Reading a nanobody interface on a DUF2796 domain protein

An arginine in a loop of the target gives this site its character: its positive charge sits beside a small, greasy patch of alanines and prolines, so a binder has to serve both. The target is a DUF2796 domain-containing protein from Rudaea sp., and the binder is a nanobody, a single antibody domain that makes contact mainly through three loops, CDR1 to CDR3. The structures are computed, and so are the outcomes: each is a forecast of how binding shifts, not a laboratory measurement.

Target sequence: MQHSAFADSARLSCGLRCVLLLLAATLSNSVHAQIQRQHGAHVHGEATLNLALDASQLTLTLEAPGMSFAGFEHAPRDGGERKTLDDTIAALKAPAGWLVLPPAAGCKLDEAKVTPHGFGGTYTAEQGGDAHGAHSDFDAAYRFTCATPAALRALDLRLFERFPSLHKLRINLVLPERQDSVTLVPGDTRVTLSP
Starting nanobody sequence: QVQLQESGGGLVQTGGSLRLSCKASGRTGGLESMAWSRQAPGKQREFVASIFWDDDATYYSGSVKGRFTVSRDNAKETVYLQMNDLKPEDSAVYYCAADVLYEYPGGYPPEAYWGRGTQVTVSS

Residues are numbered sequentially along each chain, so the nanobody numbers do not follow an antibody scheme.

The arginine is Arg153 of the target. In the starting model, the binder's Asp54 and Asp55, both in CDR2, form salt bridges with it, and Phe52 lies against it while also touching the target's Ala104 and Ala151. Nearby, Tyr59 covers Thr148, Ala150 and Ala151 of the target. The binder's Ala35, Ala97, Ala112 and Trp114 gather around the target's Pro103, at a helix. Further along, CDR3 meets a more charged region: Asp99 pairs with the target's Arg190 but lies close to its Asp156, and Glu111 pairs with the target's Arg158. Each mutant below is built on the best design so far and compared with it.

1. The first mutant carries S50M, in CDR2. Model output for S50M: strongly impaired binding to the target, so Ser50 stays. The serine side chain hydrogen-bonds to the backbone of the target's Ala104 and rests against that residue. The model cannot place Met50 reliably, so its contacts are unknown. Methionine is larger and cannot make the serine's hydrogen bond, which probably accounts for at least part of the loss.

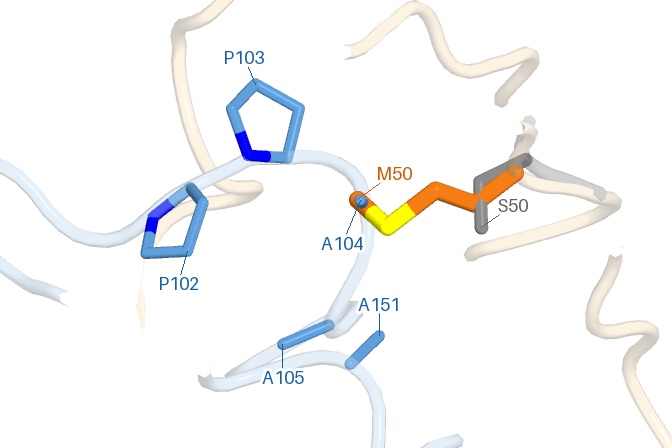
S50M at the binder's CDR2, with the variant laid onto the earlier design's pose, near target residues Pro102, Pro103, Ala104, Ala105 and Ala151; the old side chain is gray, the new one orange and the target's residues blue. These views use one predicted model apiece and draw its polar contacts as dashes; the text goes by what most predictions agree on, which may be fewer bonds.

2. The next mutant combines Y102F and P109R, both in CDR3. The binder bearing the pair is predicted to stick to the target far worse than the best design so far, and neither mutation is kept. Residue 102 has no lasting contact with the target as either tyrosine or phenylalanine. Pro109 rests on the target's Arg158; Arg109 still touches it and gains a salt bridge with the target's Glu161, but now sets one positive charge near another. The backbone hydrogen bond from the binder's Arg45 to the target's Lys108 also disappears. Repulsion between the arginines may contribute, though the pair does not reveal which mutation does the harm.

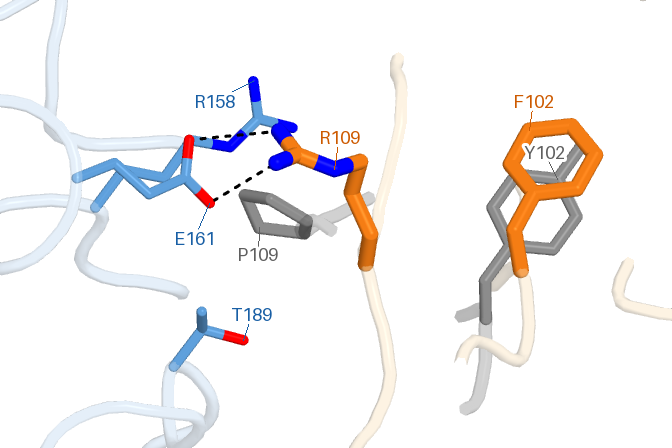
P109R and Y102F in CDR3, with target residues Arg158, Glu161 and Thr189.

3. This mutant carries F52L, in CDR2. In terms of predicted binding, F52L is neither a gain nor a loss relative to the best design so far, and Phe52 is retained. The phenylalanine touches the target's Ala104, Ala151 and Arg153. Leucine keeps the last two and gives up Ala104, while the binder's Tyr59 picks up a hydrogen bond to Arg153. Leucine is smaller but still nonpolar, which may be enough for this spot.

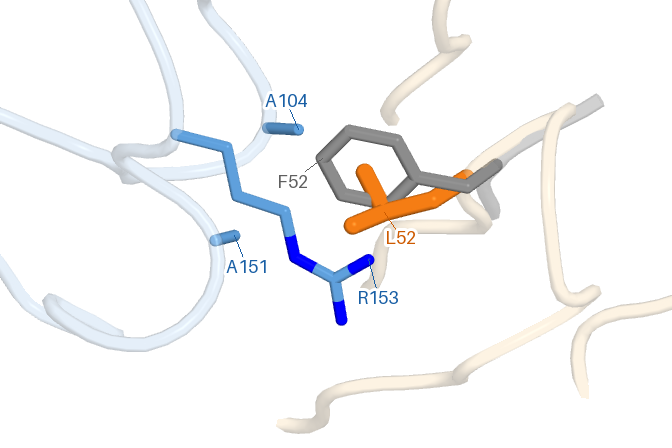
F52L in CDR2, with target residues Ala104, Ala151 and Arg153.

4. Here the mutation is D99E, in CDR3. As far as binding the target goes, D99E is predicted to be beneficial, and Glu99 is carried forward. Aspartate and glutamate have the same listed contacts: a salt bridge with the target's Arg190, contact with its Pro102, and an awkward closeness to the negative Asp156. The contacts therefore do not explain the gain. Glutamate keeps the charge on a side chain one carbon longer, and that extra reach may suit the site better.

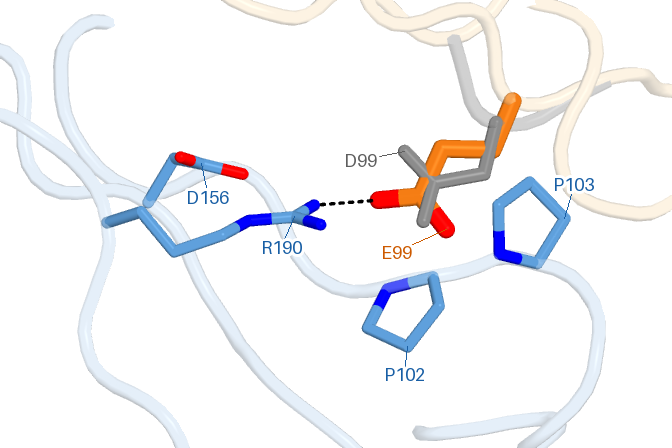
D99E in CDR3, with target residues Pro102, Pro103, Asp156 and Arg190.

5. Two mutations come together in this mutant: S33M in CDR1 and Y59H in CDR2. The variant is predicted to be strongly destabilizing for binding, and both positions revert. Ser33 has only marginal contact with the target's Ala104, whereas Tyr59 lies across Thr148, Ala150 and Ala151. Neither new side chain has a trustworthy position in the model. Histidine is smaller and more polar than tyrosine, so it may cover the alanines less well, but the share owed to S33M remains unknown.

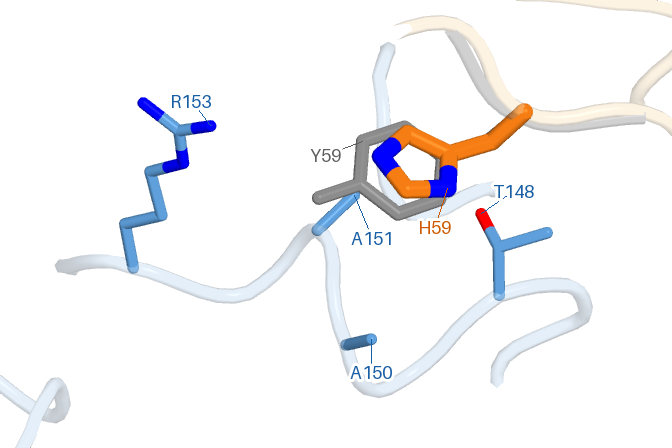
Y59H in CDR2, with the variant laid onto the earlier design's pose, near target residues Thr148, Ala150, Ala151 and Arg153.

6. This mutant joins D55N in CDR2 to L101K in CDR3. With D55N and L101K, the binder is predicted to hold the target far less firmly, so Asp55 and Leu101 remain. Asp55 forms a salt bridge with the target's Arg153, and Leu101 rests on its Arg190. The model places neither replacement with confidence. Asparagine has no charge to offer Arg153, and lysine brings a positive charge towards another arginine; either change could hurt, and the pair cannot separate them.

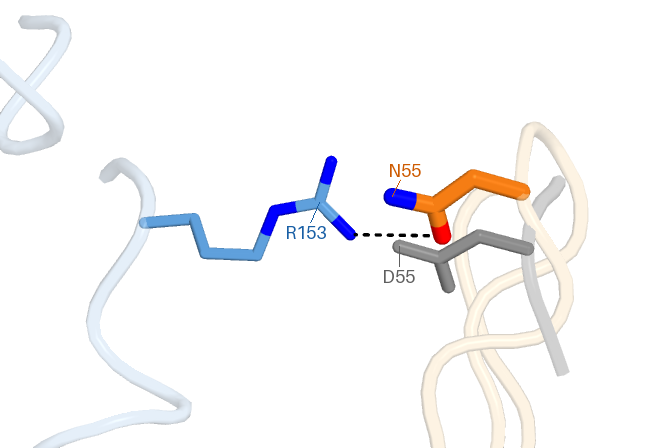
D55N in CDR2, with target residue Arg153.

7. The next mutant has P110S and A112N, both in CDR3. Model output for the pair: improved binding to the target, and both mutations are carried forward with Glu99. Pro110 merely rests against the target's Asp156. Ser110 hydrogen-bonds to Asp156 through its side chain, and its backbone hydrogen-bonds to Asp156 and Arg158. Asn112 keeps the alanine's contact with Pro103 and adds a side-chain hydrogen bond to the backbone of the target's Leu101. There are costs: Glu32 loses its salt bridge with the target's Arg190, and Leu101 of the binder leaves that same arginine. On the other hand, Glu99 is no longer uncomfortably close to Asp156. The new hydrogen bonds plausibly outweigh the losses, but the credit belongs to the pair.

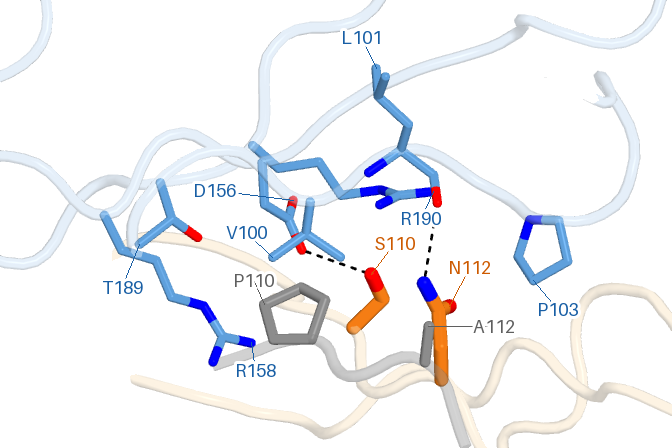
P110S and A112N in CDR3, with target residues Val100, Leu101, Pro103, Asp156, Arg158, Thr189 and Arg190.

8. This mutant carries E111R, in CDR3. The binder bearing E111R is predicted to stick to the target about as well as the best design so far, which keeps Glu111. Glutamate forms a salt bridge with the target's Arg158; arginine replaces that attraction with two positive charges close together. A clear penalty might be expected, yet none is predicted. The salt bridge therefore seems to contribute little here, and the contacts do not say why.

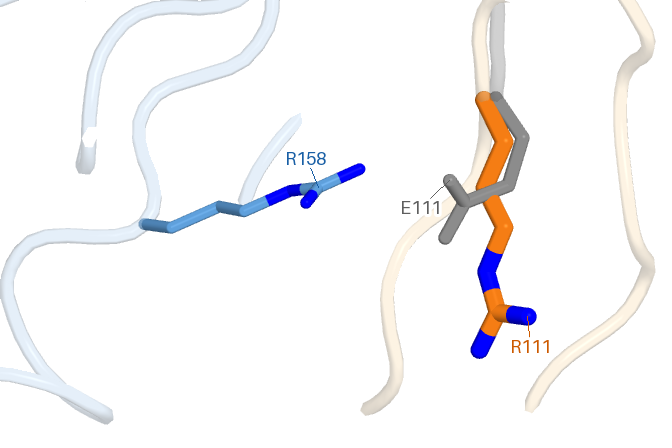
E111R in CDR3, with target residue Arg158.

9. Y104N and P105L, neighbours in CDR3, are tested together. In terms of predicted binding, the pair is neither a gain nor a loss relative to the best design so far, and the original residues stay. Tyr104 lies against the target's Gly187, and Asn104 loses that contact. At position 105, proline and leucine alike only graze the same glycine. This edge of the interface probably carries little of the binding, although two opposing effects could also cancel.

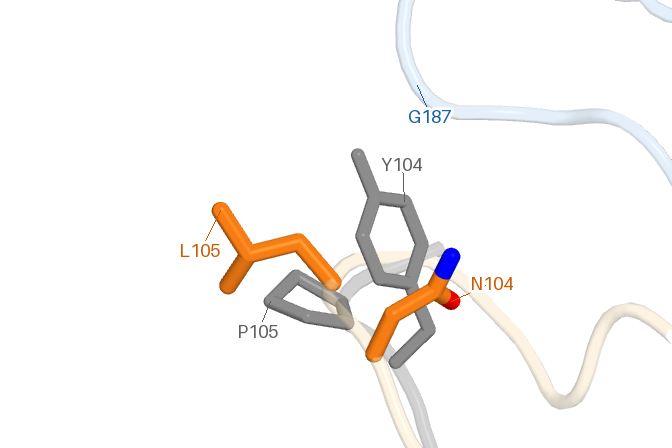
Y104N and P105L in CDR3, with target residue Gly187.

10. This mutant combines Y59R in CDR2 with L101Y in CDR3. As far as binding the target goes, the combination is predicted to be highly detrimental, and neither mutation is adopted. Tyr59 still covers the target's Thr148, Ala150 and Ala151, while Leu101 now has only slight contact with Arg190. Neither replacement is placed reliably. Arginine would bring a positive charge to an alanine-rich surface near Arg153, a likely handicap, but L101Y may share the blame.

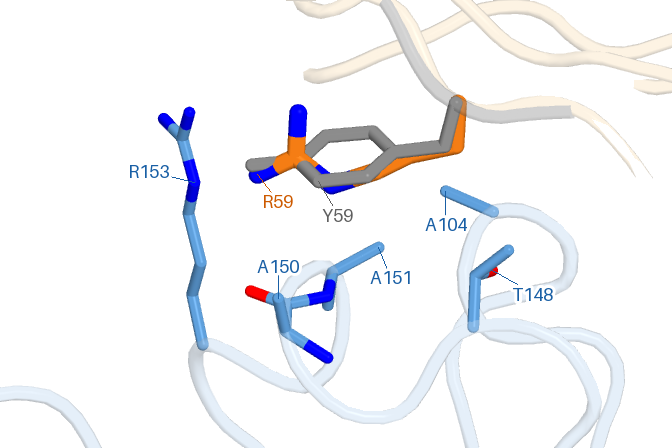
Y59R in CDR2, with the variant laid onto the earlier design's pose, near target residues Ala104, Thr148, Ala150, Ala151 and Arg153.

11. Now position 59 changes alone, with Y59L. The variant is predicted to be strongly destabilizing for binding, and Tyr59 stays. Leucine touches the same three target residues as tyrosine: Thr148, Ala150 and Ala151. The list of contacts thus fails to explain the drop. What leucine lacks is the aromatic ring and its hydroxyl, so one or both probably matter here.

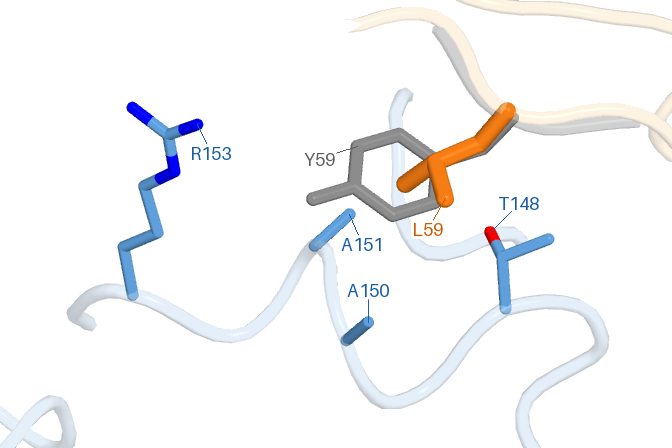
Y59L in CDR2, with target residues Thr148, Ala150, Ala151 and Arg153.

12. This mutant carries F52I, in CDR2. With F52I, the binder is predicted to hold the target about as firmly as before, and Phe52 is kept. Isoleucine retains contact with the target's Arg153 but loses Ala104 and Ala151, and the neighbouring Asp54 loses its salt bridge with Arg153. In return, Tyr59 gains a hydrogen bond to Arg153, and the binder's Leu101 rests on Arg190 again. These gains may offset the losses.

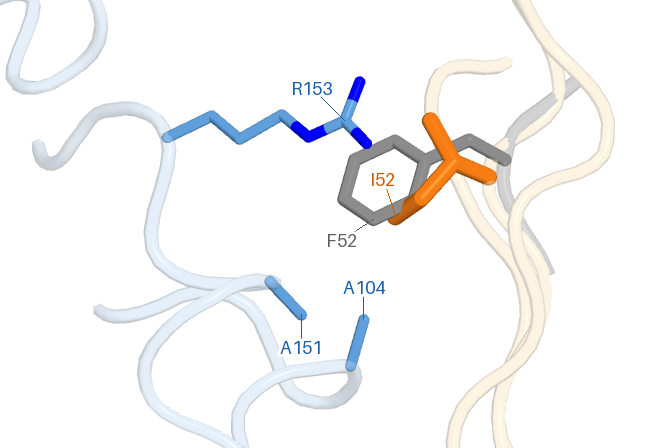
F52I in CDR2, with target residues Ala104, Ala151 and Arg153.

13. F52E in CDR2 is paired with P109R in CDR3. Model output for the pair: severely impaired binding to the target, so both mutations are dropped. Glu52 forms a salt bridge with the target's Arg153 but gives up Ala104 and Ala151. Arg109 again pairs with the target's Glu161 while crowding its Arg158 with like charge. Since Asp54 and Asp55 already serve Arg153, a third acid may add little while costing nonpolar contact. The individual contributions stay unresolved.

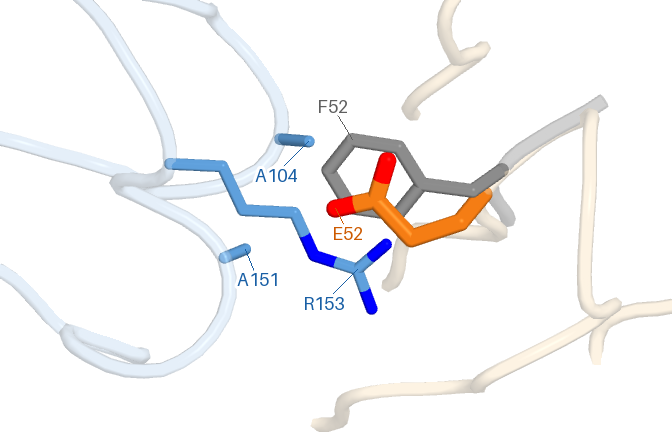
F52E in CDR2, with target residues Ala104, Ala151 and Arg153.

14. The mutation here is F52W, again in CDR2. The binder bearing F52W is predicted to stick to the target worse than the best design so far, and Phe52 remains. Tryptophan keeps every contact of the phenylalanine, with Ala104, Ala151 and Arg153, and adds the target's Pro102. More contact does not bring better predicted binding; the larger side chain may simply be too bulky for the space.

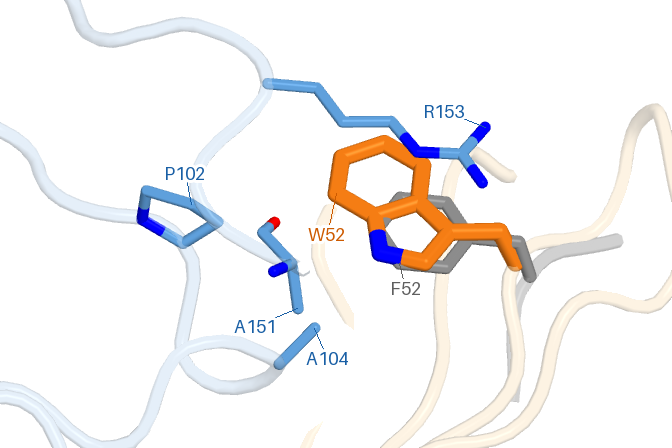
F52W in CDR2, with target residues Pro102, Ala104, Ala151 and Arg153.

15. The last mutant carries A35N, in CDR1. In terms of predicted binding, A35N is a large step backward from the best design so far, and Ala35 stays. Alanine sits against the target's Pro103. Asparagine keeps that contact and reaches Ala104, but the binder's Ala97 and Trp114 both lose their hold on Pro103. A bulkier, polar side chain probably disturbs this tight nonpolar cluster.

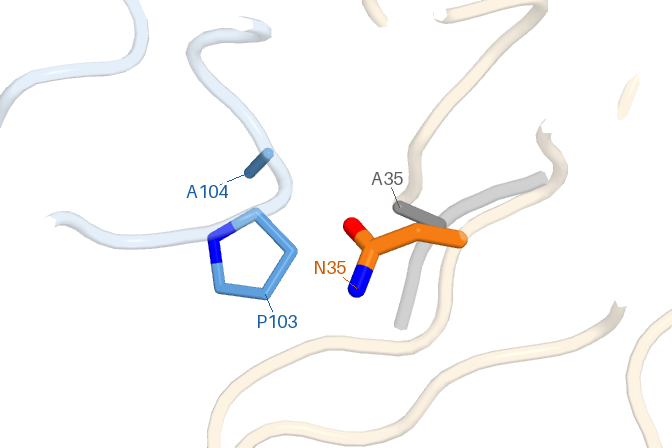
A35N in CDR1, with target residues Pro103 and Ala104.

The overall best is therefore the starting nanobody with D99E, P110S and A112N, predicted to bind far better than the start.

Final nanobody sequence: QVQLQESGGGLVQTGGSLRLSCKASGRTGGLESMAWSRQAPGKQREFVASIFWDDDATYYSGSVKGRFTVSRDNAKETVYLQMNDLKPEDSAVYYCAAEVLYEYPGGYPSENYWGRGTQVTVSS

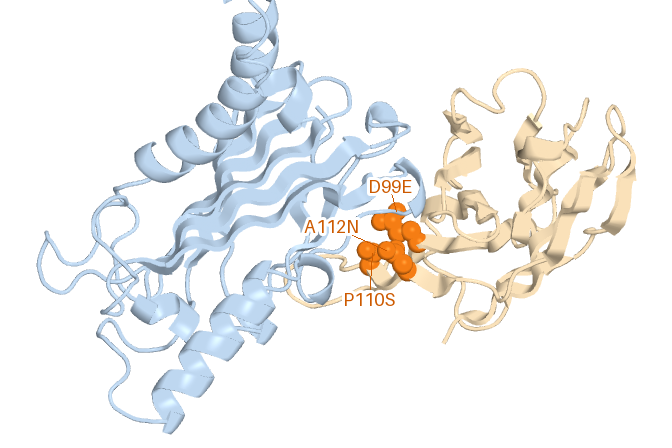
The whole final complex, with the target pale blue, the binder pale orange and the side chains that differ from the start shown as orange spheres.

What this target wants from a binder, as far as the predictions go, is a snug nonpolar centre with well-placed polar groups around it. Around the target's Pro103 and Ala104, they favor a small nonpolar residue at position 35 and a small hydrogen-bonding one at 50; asparagine at the first and methionine at the second are best avoided. Position 59 favors tyrosine: leucine alone is predicted to be much worse, and histidine and arginine also fail, though each in company. Position 52 accepts phenylalanine, leucine or isoleucine, while tryptophan appears too large and glutamate is doubtful, having been tried only alongside P109R.

For the target's Arg153, the predictions favor keeping the acid at 55, although its replacement was tested only together with L101K. Asp54 also pairs with Arg153, but it was never mutated, and its salt bridge vanishes in the F52I model without a predicted loss. In CDR3, glutamate is preferred over aspartate at 99, facing Arg190, and serine at 110 with asparagine at 112 is favored as a pair. Arginine at 109 is a poor bet, since both mutants containing it are predicted to be much worse, though it was never tried alone. Positions 104 and 105 tolerate the one double change tried, and 111 tolerates a reversal of charge. The broader lesson is that an added contact or salt bridge is not in itself a predicted gain: size, polarity and the neighbours' contacts have to suit the site too.